# A minibinder against a Thiomicrospira Hpt domain

The surface this binder covers is largely helical, with exposed aliphatic side chains set among polar and charged groups. It belongs to an Hpt domain-containing protein from Thiomicrospira. All structures here are models, and every verdict on binding comes from computation rather than measurement.

Target sequence: MSQPLNFKTLTHLKSVIGDSLAPILRTYLEITPPLVKELEAAIKQANAAEIKRHAHTLKGSSANIGAIDLPSLCLEMEGLARNGDVKKAEALYLKVNQAYRELETAIEQYLTTQPN

Starting binder: QQNRRRLIQILKRIRKEAIYIFLKLPADDDDDDDDDDEKKKKRKKIKQEILEIIKFLFRILKRL

The predicted pose of the binder on its target:
Amino acid sequence: MSQPLNFKTLTHLKSVIGDSLAPILRTYLEITPPLVKELEAAIKQANAAEIKRHAHTLKGSSANIGAIDLPSLCLEMEGLARNGDVKKAEALYLKVNQAYRELETAIEQYLTTQPN
Amino acid sequence: QQNRRRLIQILKRIRKEAIYIFLKLPADDDDDDDDDDEKKKKRKKIKQEILEIIKFLFRILKRL
């Protein structure tokens, strides 16, 4: 069973920043699809340095909003890139993309429950 | 008047930039084993400070 988003983390973040949470989540949804596509492109080019860089960025931004599965997969992707194992990174990308789609859906659903 | 509207747009832009900074910060538990506890505490403090800036800008914008 997938775990895209930690709602305890979102509840804590909401307690700190209130109505600013929704703009943060909407900005995440805006900037992240190009990052996922850039990661895929780096994998197709067998560019280990770019794979590592994009996976690192995706890991951090996703963790900062409470994502669970996606940062874990990005951490694994970083390790594969560091070891030069681009073929395994290519296989892992399918899971990364799926985890992002599930996270996107979870964020959109969360936003529909917010009055603002 | 026009100056108030211009201030609102400037503050919204600053808020958007602060949101970008927050999203680009490293994860709290970065896997780099070389980082000591002091560096991890500084990263958490910076992240918290960015969130407080975002909260502050949102409060100002609500009152304008």
């Amino acid at each position: 069973m997938s775990q895209p988003l930690n709602f305890k983390t979102l509840t804590h973040l909401k307690s700190v920043i209130g109505d600013s949470l929704a703009p943060i989540l909407r900005t995440y949804l805006e900037i992240t699809p190009p990052l996922v596509k850039e990661l895929e492109a780096a994998i197709k080019q067998a560019n280990a340095a770019e794979i590592k860089r994009h996976a690192h960025t995706l890991k951090g931004s996703s963790a900062n909003i409470g994502a669970i599965d996606l940062p874990s997969l990005c951490l694994e992707m970083e390790g594969l890139a560091r070891n030069g194992d681009v073929k395994k990174a290519e296989a892992l990308y399918l899971k990364v993309n799926q985890a992002y789609r599930e996270l996107e859906t979870a964020i959109e659903q969360y936003l529909t429950t917010q009055p603002n | 008047q026009q100056n108030r509207r211009r201030l609102i747009q400037i503050l919204k832009r600053i808020r958007k930039e602060a949101i970008y900074i927050f999203l680009k910060l490293p994860a709290d538990d970065d896997d780099d084993d070389d980082d000591d506890d002091e560096k991890k505490k500084k990263r958490k403090k910076i992240k918290q400070e960015i969130l407080e800036i975002i909260k502050f800008l949102f409060r100002i914008l609500k009152r304008l």

The binder has two helices joined by an acidic loop. Its first helix lays Ile19, Tyr20, Phe22 and Leu23 across a stretch of the target that includes Pro23, Ile24, Thr27, Tyr28 and Ile31, while binder Lys16 pairs with target Glu30. Its second helix covers target Val16, Ile17, Asp19 and Ser20. The binder's loop passes target Asn64 and Lys59. Each trial modifies the best design so far, called the incumbent, and is compared with it.

Trial 1. The combination p.Phe22Met/p.Pro26Ala/p.Leu51Ile is strongly disfavored by the calculation. In the incumbent, Phe22 of the first helix rests on target Ile24 and Asn64, loop residue Pro26 grazes that asparagine, and Leu51 of the second helix covers target Ile17. The variant yields no reliable bound structure. Losing an aromatic ring, loosening the loop or moving a side-chain branch could each disturb the fit, but their effects cannot be separated.

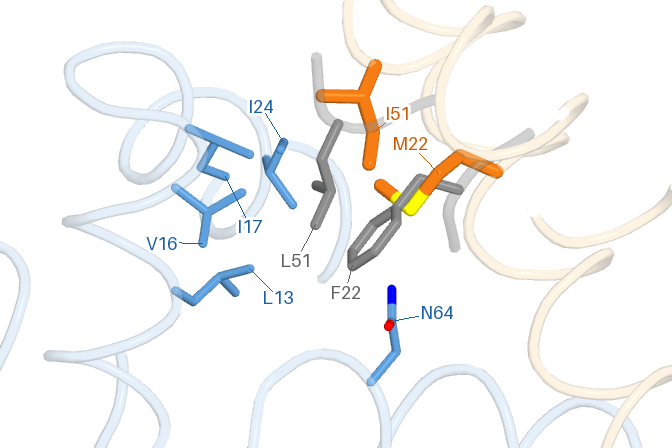
Replacements p.Phe22Met/p.Leu51Ile near target Ile17, Ile24 and Asn64, with old side chains gray, new ones orange and target residues blue. Throughout, dashed lines are the polar contacts of just the one model drawn; the text counts only contacts that most of the models share.

Trial 2. With p.Tyr20Glu, predicted binding is weaker. The tyrosine, on the binder's first helix, spans target Thr27 and Ile31, whereas glutamate reaches only Ile31. A new backbone hydrogen bond from binder Leu23 to target Asn64 does not compensate. A broad ring probably covers this partly nonpolar patch better than a carboxylate, which may also be repelled by target Glu30.

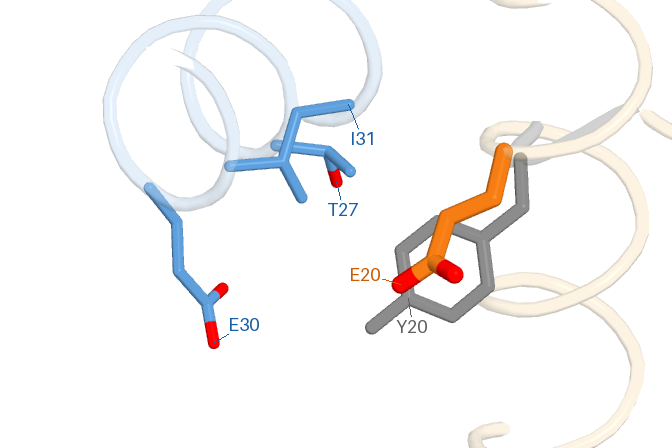
Replacement p.Tyr20Glu with target Thr27, Glu30 and Ile31.

Trial 3. The replacement p.Phe58Thr is predicted to boost binding. Phenylalanine on the second helix lies against target Asp19 and Ser20, both polar. Threonine keeps these contacts and adds a hydrogen bond to the serine. The backbone of binder Ile54 also bonds to that serine, and binder Arg15 settles against target Pro23. A small hydroxyl-bearing side chain appears to match this edge better than a bulky hydrophobic ring. The variant becomes the incumbent.

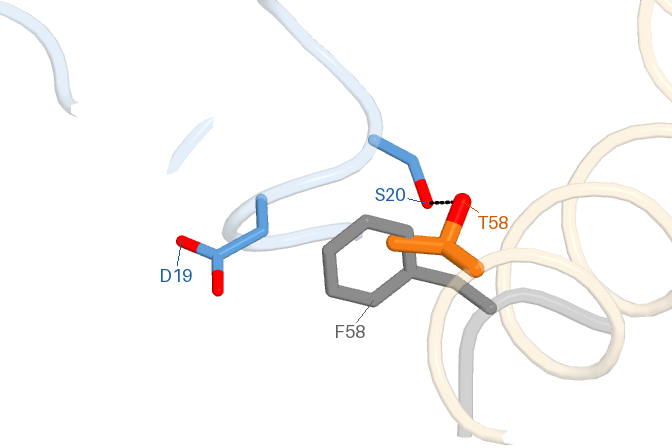
Replacement p.Phe58Thr with target Asp19 and Ser20.

Trial 4. For p.Ile19Tyr/p.Tyr20Leu/p.Pro26Tyr, the predicted effect is strongly negative. Binder Ile19 had fitted against target Pro23, Ile24 and Thr27, with Tyr20 beside it on target Thr27 and Ile31, and Pro26 at the fringe of target Asn64. No dependable placement is found for the variant, so its contacts are unknown. Crowding at position 19 is plausible, as are reduced coverage at 20 and an altered loop at 26.

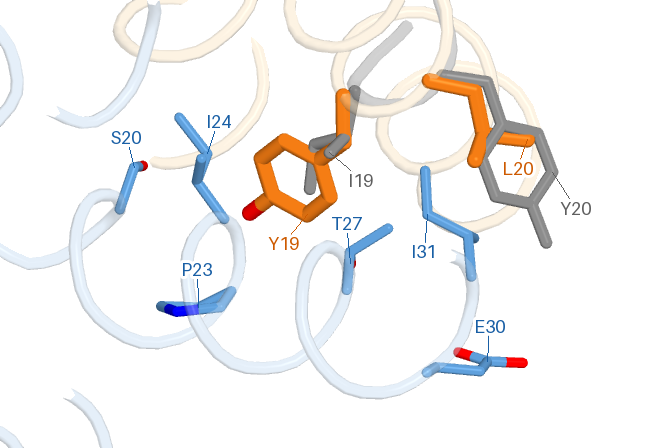
Replacements p.Ile19Tyr/p.Tyr20Leu with target Pro23, Ile24, Thr27 and Ile31.

Trial 5. On its own, p.Asp30Tyr is predicted to be neutral. The loop aspartate, which formed a salt bridge with target Lys59 in the starting design, only brushes it in the incumbent. Tyrosine finds no lasting partner. Little seems to be lost or gained, and the replacement is not kept.

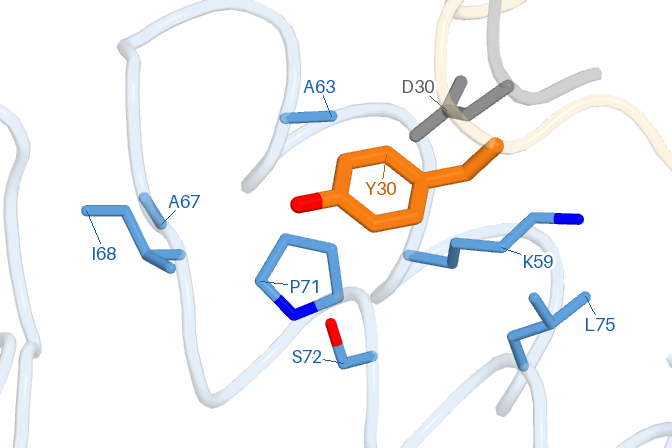
Replacement p.Asp30Tyr with target Lys59, Ala63, Pro71, Ser72 and Leu75.

Trial 6. Predicted binding is essentially unchanged by p.Gln1Met. Neither the polar glutamine nor the hydrophobic methionine engages the target from the binder's amino terminus, which presumably explains the indifference. The incumbent stands.

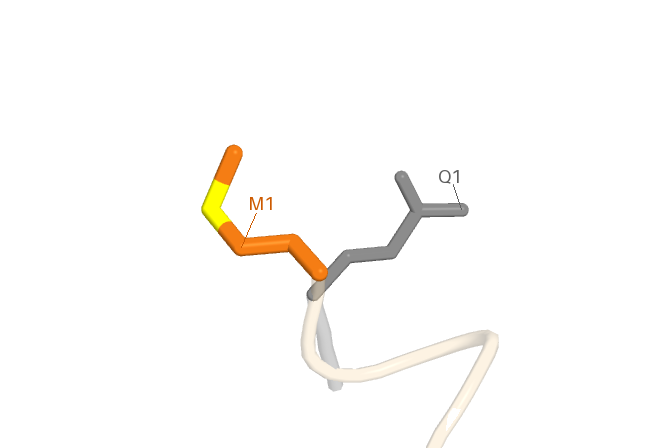
Replacement p.Gln1Met, with no target residue near enough to show.

Trial 7. Together, p.Lys16Leu/p.Ile19Glu/p.Leu23Ile are predicted to diminish binding sharply. All lie in the first helix. Leu16 gives up the salt bridge to target Glu30 and only skims target Thr27. Glu19 retains the isoleucine's neighbors and hydrogen-bonds to target Thr27, but brings a charge against nonpolar target Pro23 and Ile24. Ile23 extends its contacts to target Ile24 and Ser61 and bonds through its backbone to target Asn64. The interactions that binder Arg15 and Ile54 acquired in trial 3 disappear, as does the contact of Thr58 with target Asp19. The new contacts may be poor payment for a broken ion pair and a partly buried carboxylate.

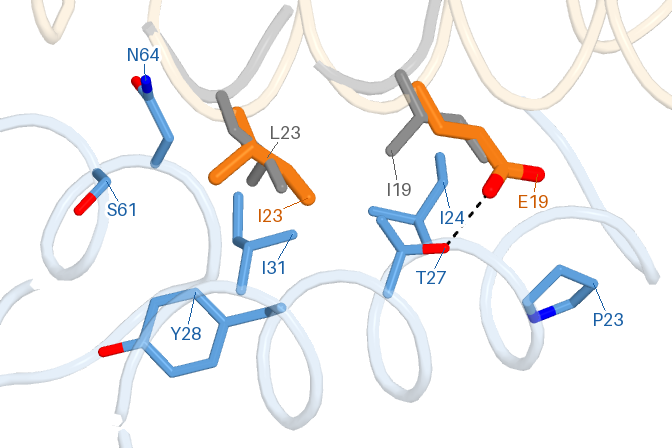
Replacements p.Ile19Glu/p.Leu23Ile with target Pro23, Ile24, Thr27, Tyr28, Ile31, Ser61 and Asn64.

Trial 8. The single replacement p.Lys16Asn is predicted to be deleterious. Short and uncharged, asparagine cannot reproduce the lysine's salt bridge to target Glu30 and makes only a glancing contact with target Thr27. With nothing else altered, this trial points to the value of a long, positive side chain here, and suggests that losing it contributed to the result of trial 7.

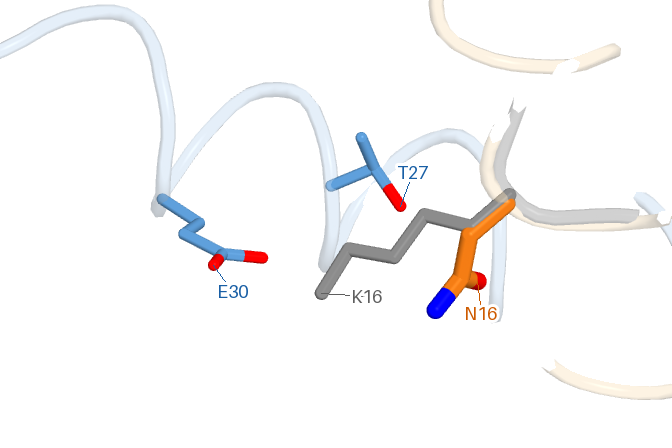
Replacement p.Lys16Asn with target Thr27 and Glu30.

Trial 9. The calculation disfavors p.Leu23Met/p.Leu25Ile/p.Asp31His. Met23 keeps the leucine's contacts with target Thr27, Tyr28 and Ile31 and adds target Ile24 and Ser61, while neighboring binder Phe22 loses its hold on that Ile24. In the loop, Ile25 preserves the backbone bond to target Asn64, and His31 trades a marginal approach to target Lys59 for contact with target Leu75. Methionine may displace the phenylalanine, although the contacts do not establish which replacement is responsible.

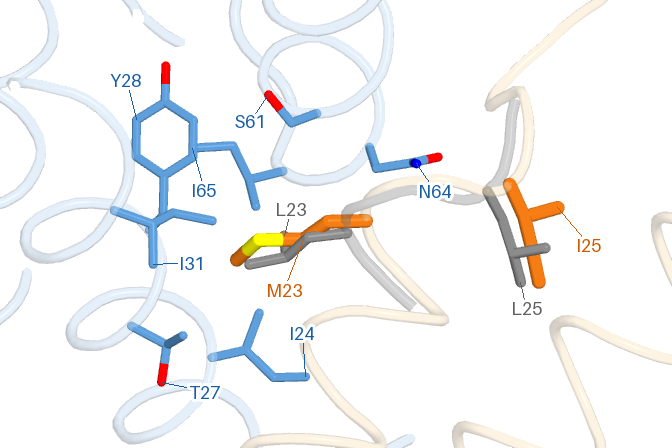
Replacements p.Leu23Met/p.Leu25Ile with target Ile24, Thr27, Tyr28, Ile31, Ser61 and Asn64.

Trial 10. With p.Phe22Trp/p.Asp30Tyr/p.Arg59Asn, predicted binding is stronger. Trp22 preserves the phenylalanine's packing on target Ile24 and Asn64 and its backbone bond to the latter. Where aspartate only brushed target Lys59, Tyr30 now lies across target Lys59, Ala63, Pro71 and Leu75, hydrogen-bonding to target Ser72 and, through the backbone, to Lys59. Tyrosine suits such a patch, offering a ring for packing and a hydroxyl for bonding. Binder Ala27 also meets target Ala63, while position 59 on the binder's second helix stays out of contact. Because Tyr30 alone was neutral in trial 5, its engagement seems to depend on one or both companions. All three replacements pass into the new incumbent.

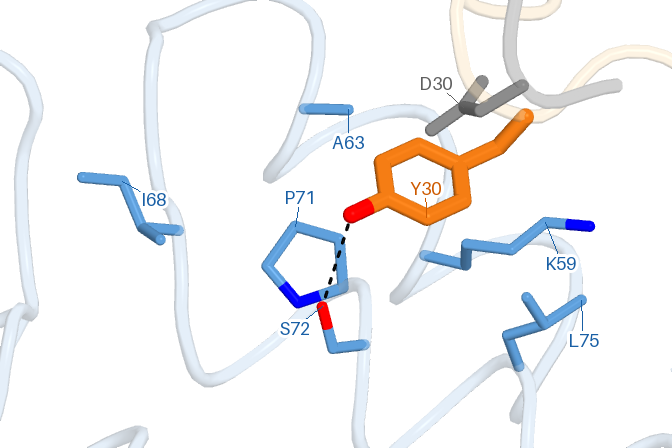
Replacement p.Asp30Tyr with target Lys59, Ala63, Ile68, Pro71, Ser72 and Leu75.

Trial 11. The predicted effect of p.Asp29Glu is negligible, and it is not adopted. The longer acid just reaches target Ala63 from the loop, where aspartate had no stable contact. Binder Tyr30 loses its hydrogen bonds to target Lys59 and Ser72, which suggests that they matter less than its packing.

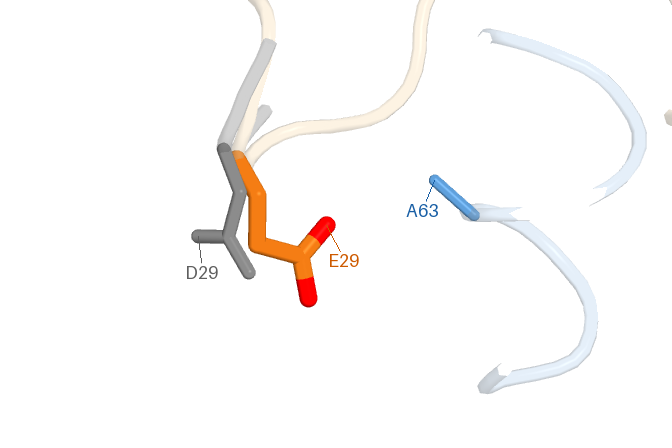
Replacement p.Asp29Glu with target Ala63.

Trial 12. The calculation neither favors nor disfavors p.Ala27Pro. Proline widens this loop position's contact from target Ala63 to include Gly60 and Asn64, and binder Lys55 gains packing on target Ile17. Meanwhile binder Tyr30 loses contact with target Ala63 and Pro71, along with its backbone bond to target Lys59. Gains and losses apparently cancel, and alanine stays.

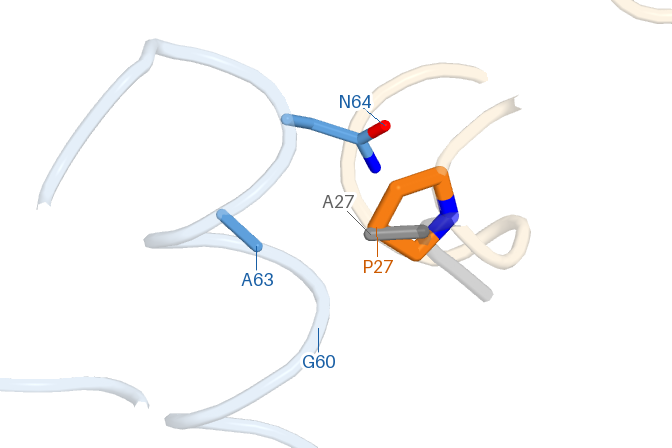
Replacement p.Ala27Pro with target Gly60, Ala63 and Asn64.

Trial 13. The set p.Gln1Met/p.Ile10Phe/p.Ile50Leu leaves predicted binding about level. These positions, at the terminus and in the first and second helices, make no persistent target contact before or after. Binder Ala27 picks up target Asn64 and Tyr30 drops its backbone bond to target Lys59, small shifts with no evident net effect. The incumbent remains.

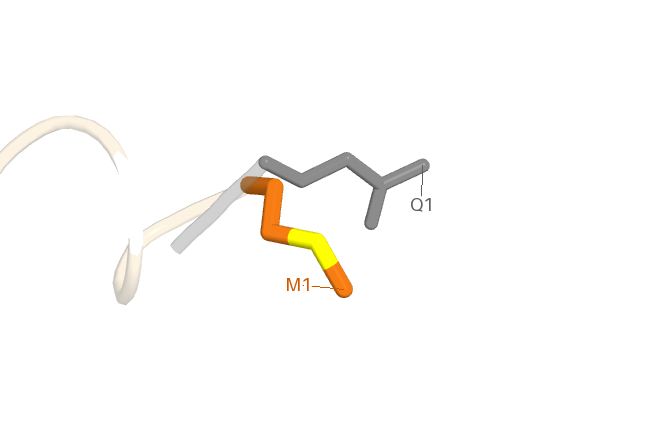
Replacement p.Gln1Met, with no target residue within drawing range.

Trial 14. Predicted binding is much the same with p.Asp37Glu, which is not retained. The replacement conserves charge at a second-helix position that does not engage the target in either form. The backbone bond between binder Tyr30 and target Lys59 again lapses without apparent cost.

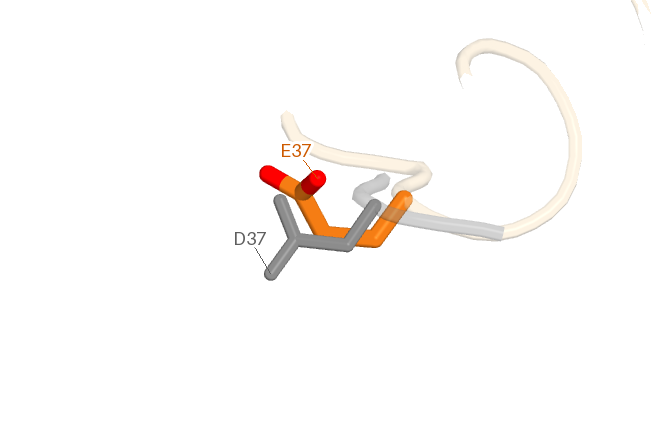
Replacement p.Asp37Glu, with no target residue close enough to appear.

Trial 15. The combination p.Ala27Pro/p.Asp31Pro/p.Lys39Gln is predicted to be neutral. Pro27 again adds target Gly60 and Asn64 to the Ala63 contact. Pro31, replacing an unengaged loop aspartate, touches target Leu75 and bonds through its backbone to target Lys59. Binder Tyr30 in turn loses target Pro71 and its bonds to target Lys59 and Ser72. Position 39, in the second helix, remains uninvolved. The loop seems to redistribute its contacts without improving on the incumbent.

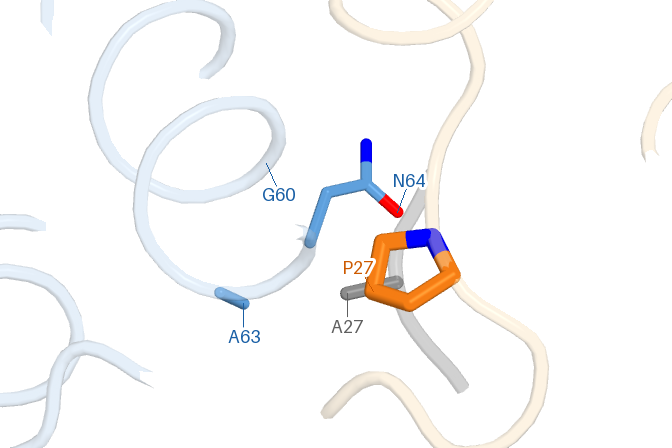
Replacement p.Ala27Pro beside target Gly60, Ala63 and Asn64.

Trial 16. Predicted binding is much weaker with p.Lys16Glu/p.Tyr30Gln/p.Lys55Phe. Glu16 puts a like charge in place of the partner of target Glu30 and loses contact. Gln30 keeps only packing on target Lys59 from the tyrosine's broad footprint. On the second helix, Phe55 rests on target Ile17 but forfeits the lysine's hydrogen bond to the backbone of target Val16. Binder Lys24 newly meets target Thr57. The charge reversal is a likely contributor, given trial 8, though the other losses may add to it.

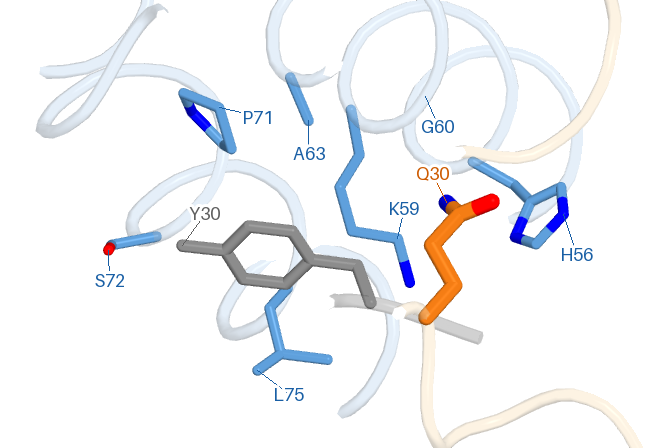
Replacement p.Tyr30Gln with target Lys59, Ala63, Pro71, Ser72 and Leu75.

The best design overall is that of trial 10, which carries p.Phe22Trp/p.Asp30Tyr/p.Phe58Thr/p.Arg59Asn. Its interface is modelled with confidence, and its predicted binding is stronger than that of the starting binder.

Final binder: QQNRRRLIQILKRIRKEAIYIWLKLPADDYDDDDDDDEKKKKRKKIKQEILEIIKFLTNILKRL

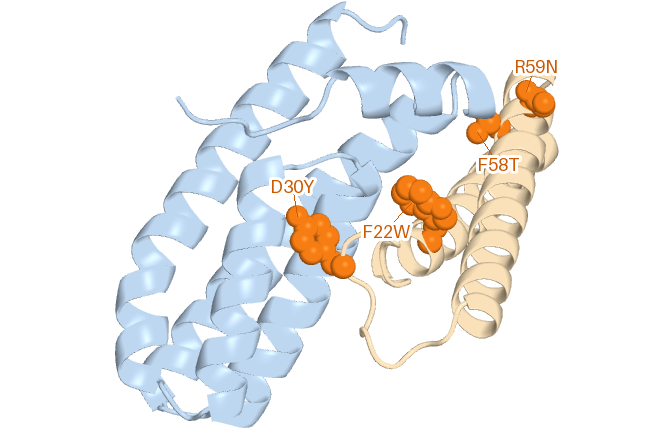
The final complex, with the target pale blue, the binder pale orange and side chains that differ from the start shown as orange spheres.

Against this target, the predictions favor a hydrophobic center with matched polar groups at its edges. Single replacements give the clearest guidance: lysine at binder position 16 to pair with target Glu30, tyrosine rather than an acid at 20 to cover target Thr27 and Ile31, and small, polar threonine rather than phenylalanine at 58 beside target Asp19 and Ser20.

In the center of the best model, binder Ile19, Trp22, Leu23, Leu51 and Ile54 cover the surface around target Ile17, Ile24 and Tyr28. Target Asn64 bonds to the binder's backbone at 22, 23 and 25 and to Lys47, while binder Lys55 and Lys62 secure target Val16 and Asp19, respectively. Binder Tyr30 extends the interface toward target Pro71 and Leu75, though its predicted benefit appears only in company with Trp22 and Asn59.

The predictions argue against removing the positive charge at binder position 16. They also counsel caution at 19, 23 and 26, where every replacement belongs to a disfavored combination, although none is tested alone. Changes away from the interface, and extra loop contacts won at the expense of Tyr30, bring no predicted gain.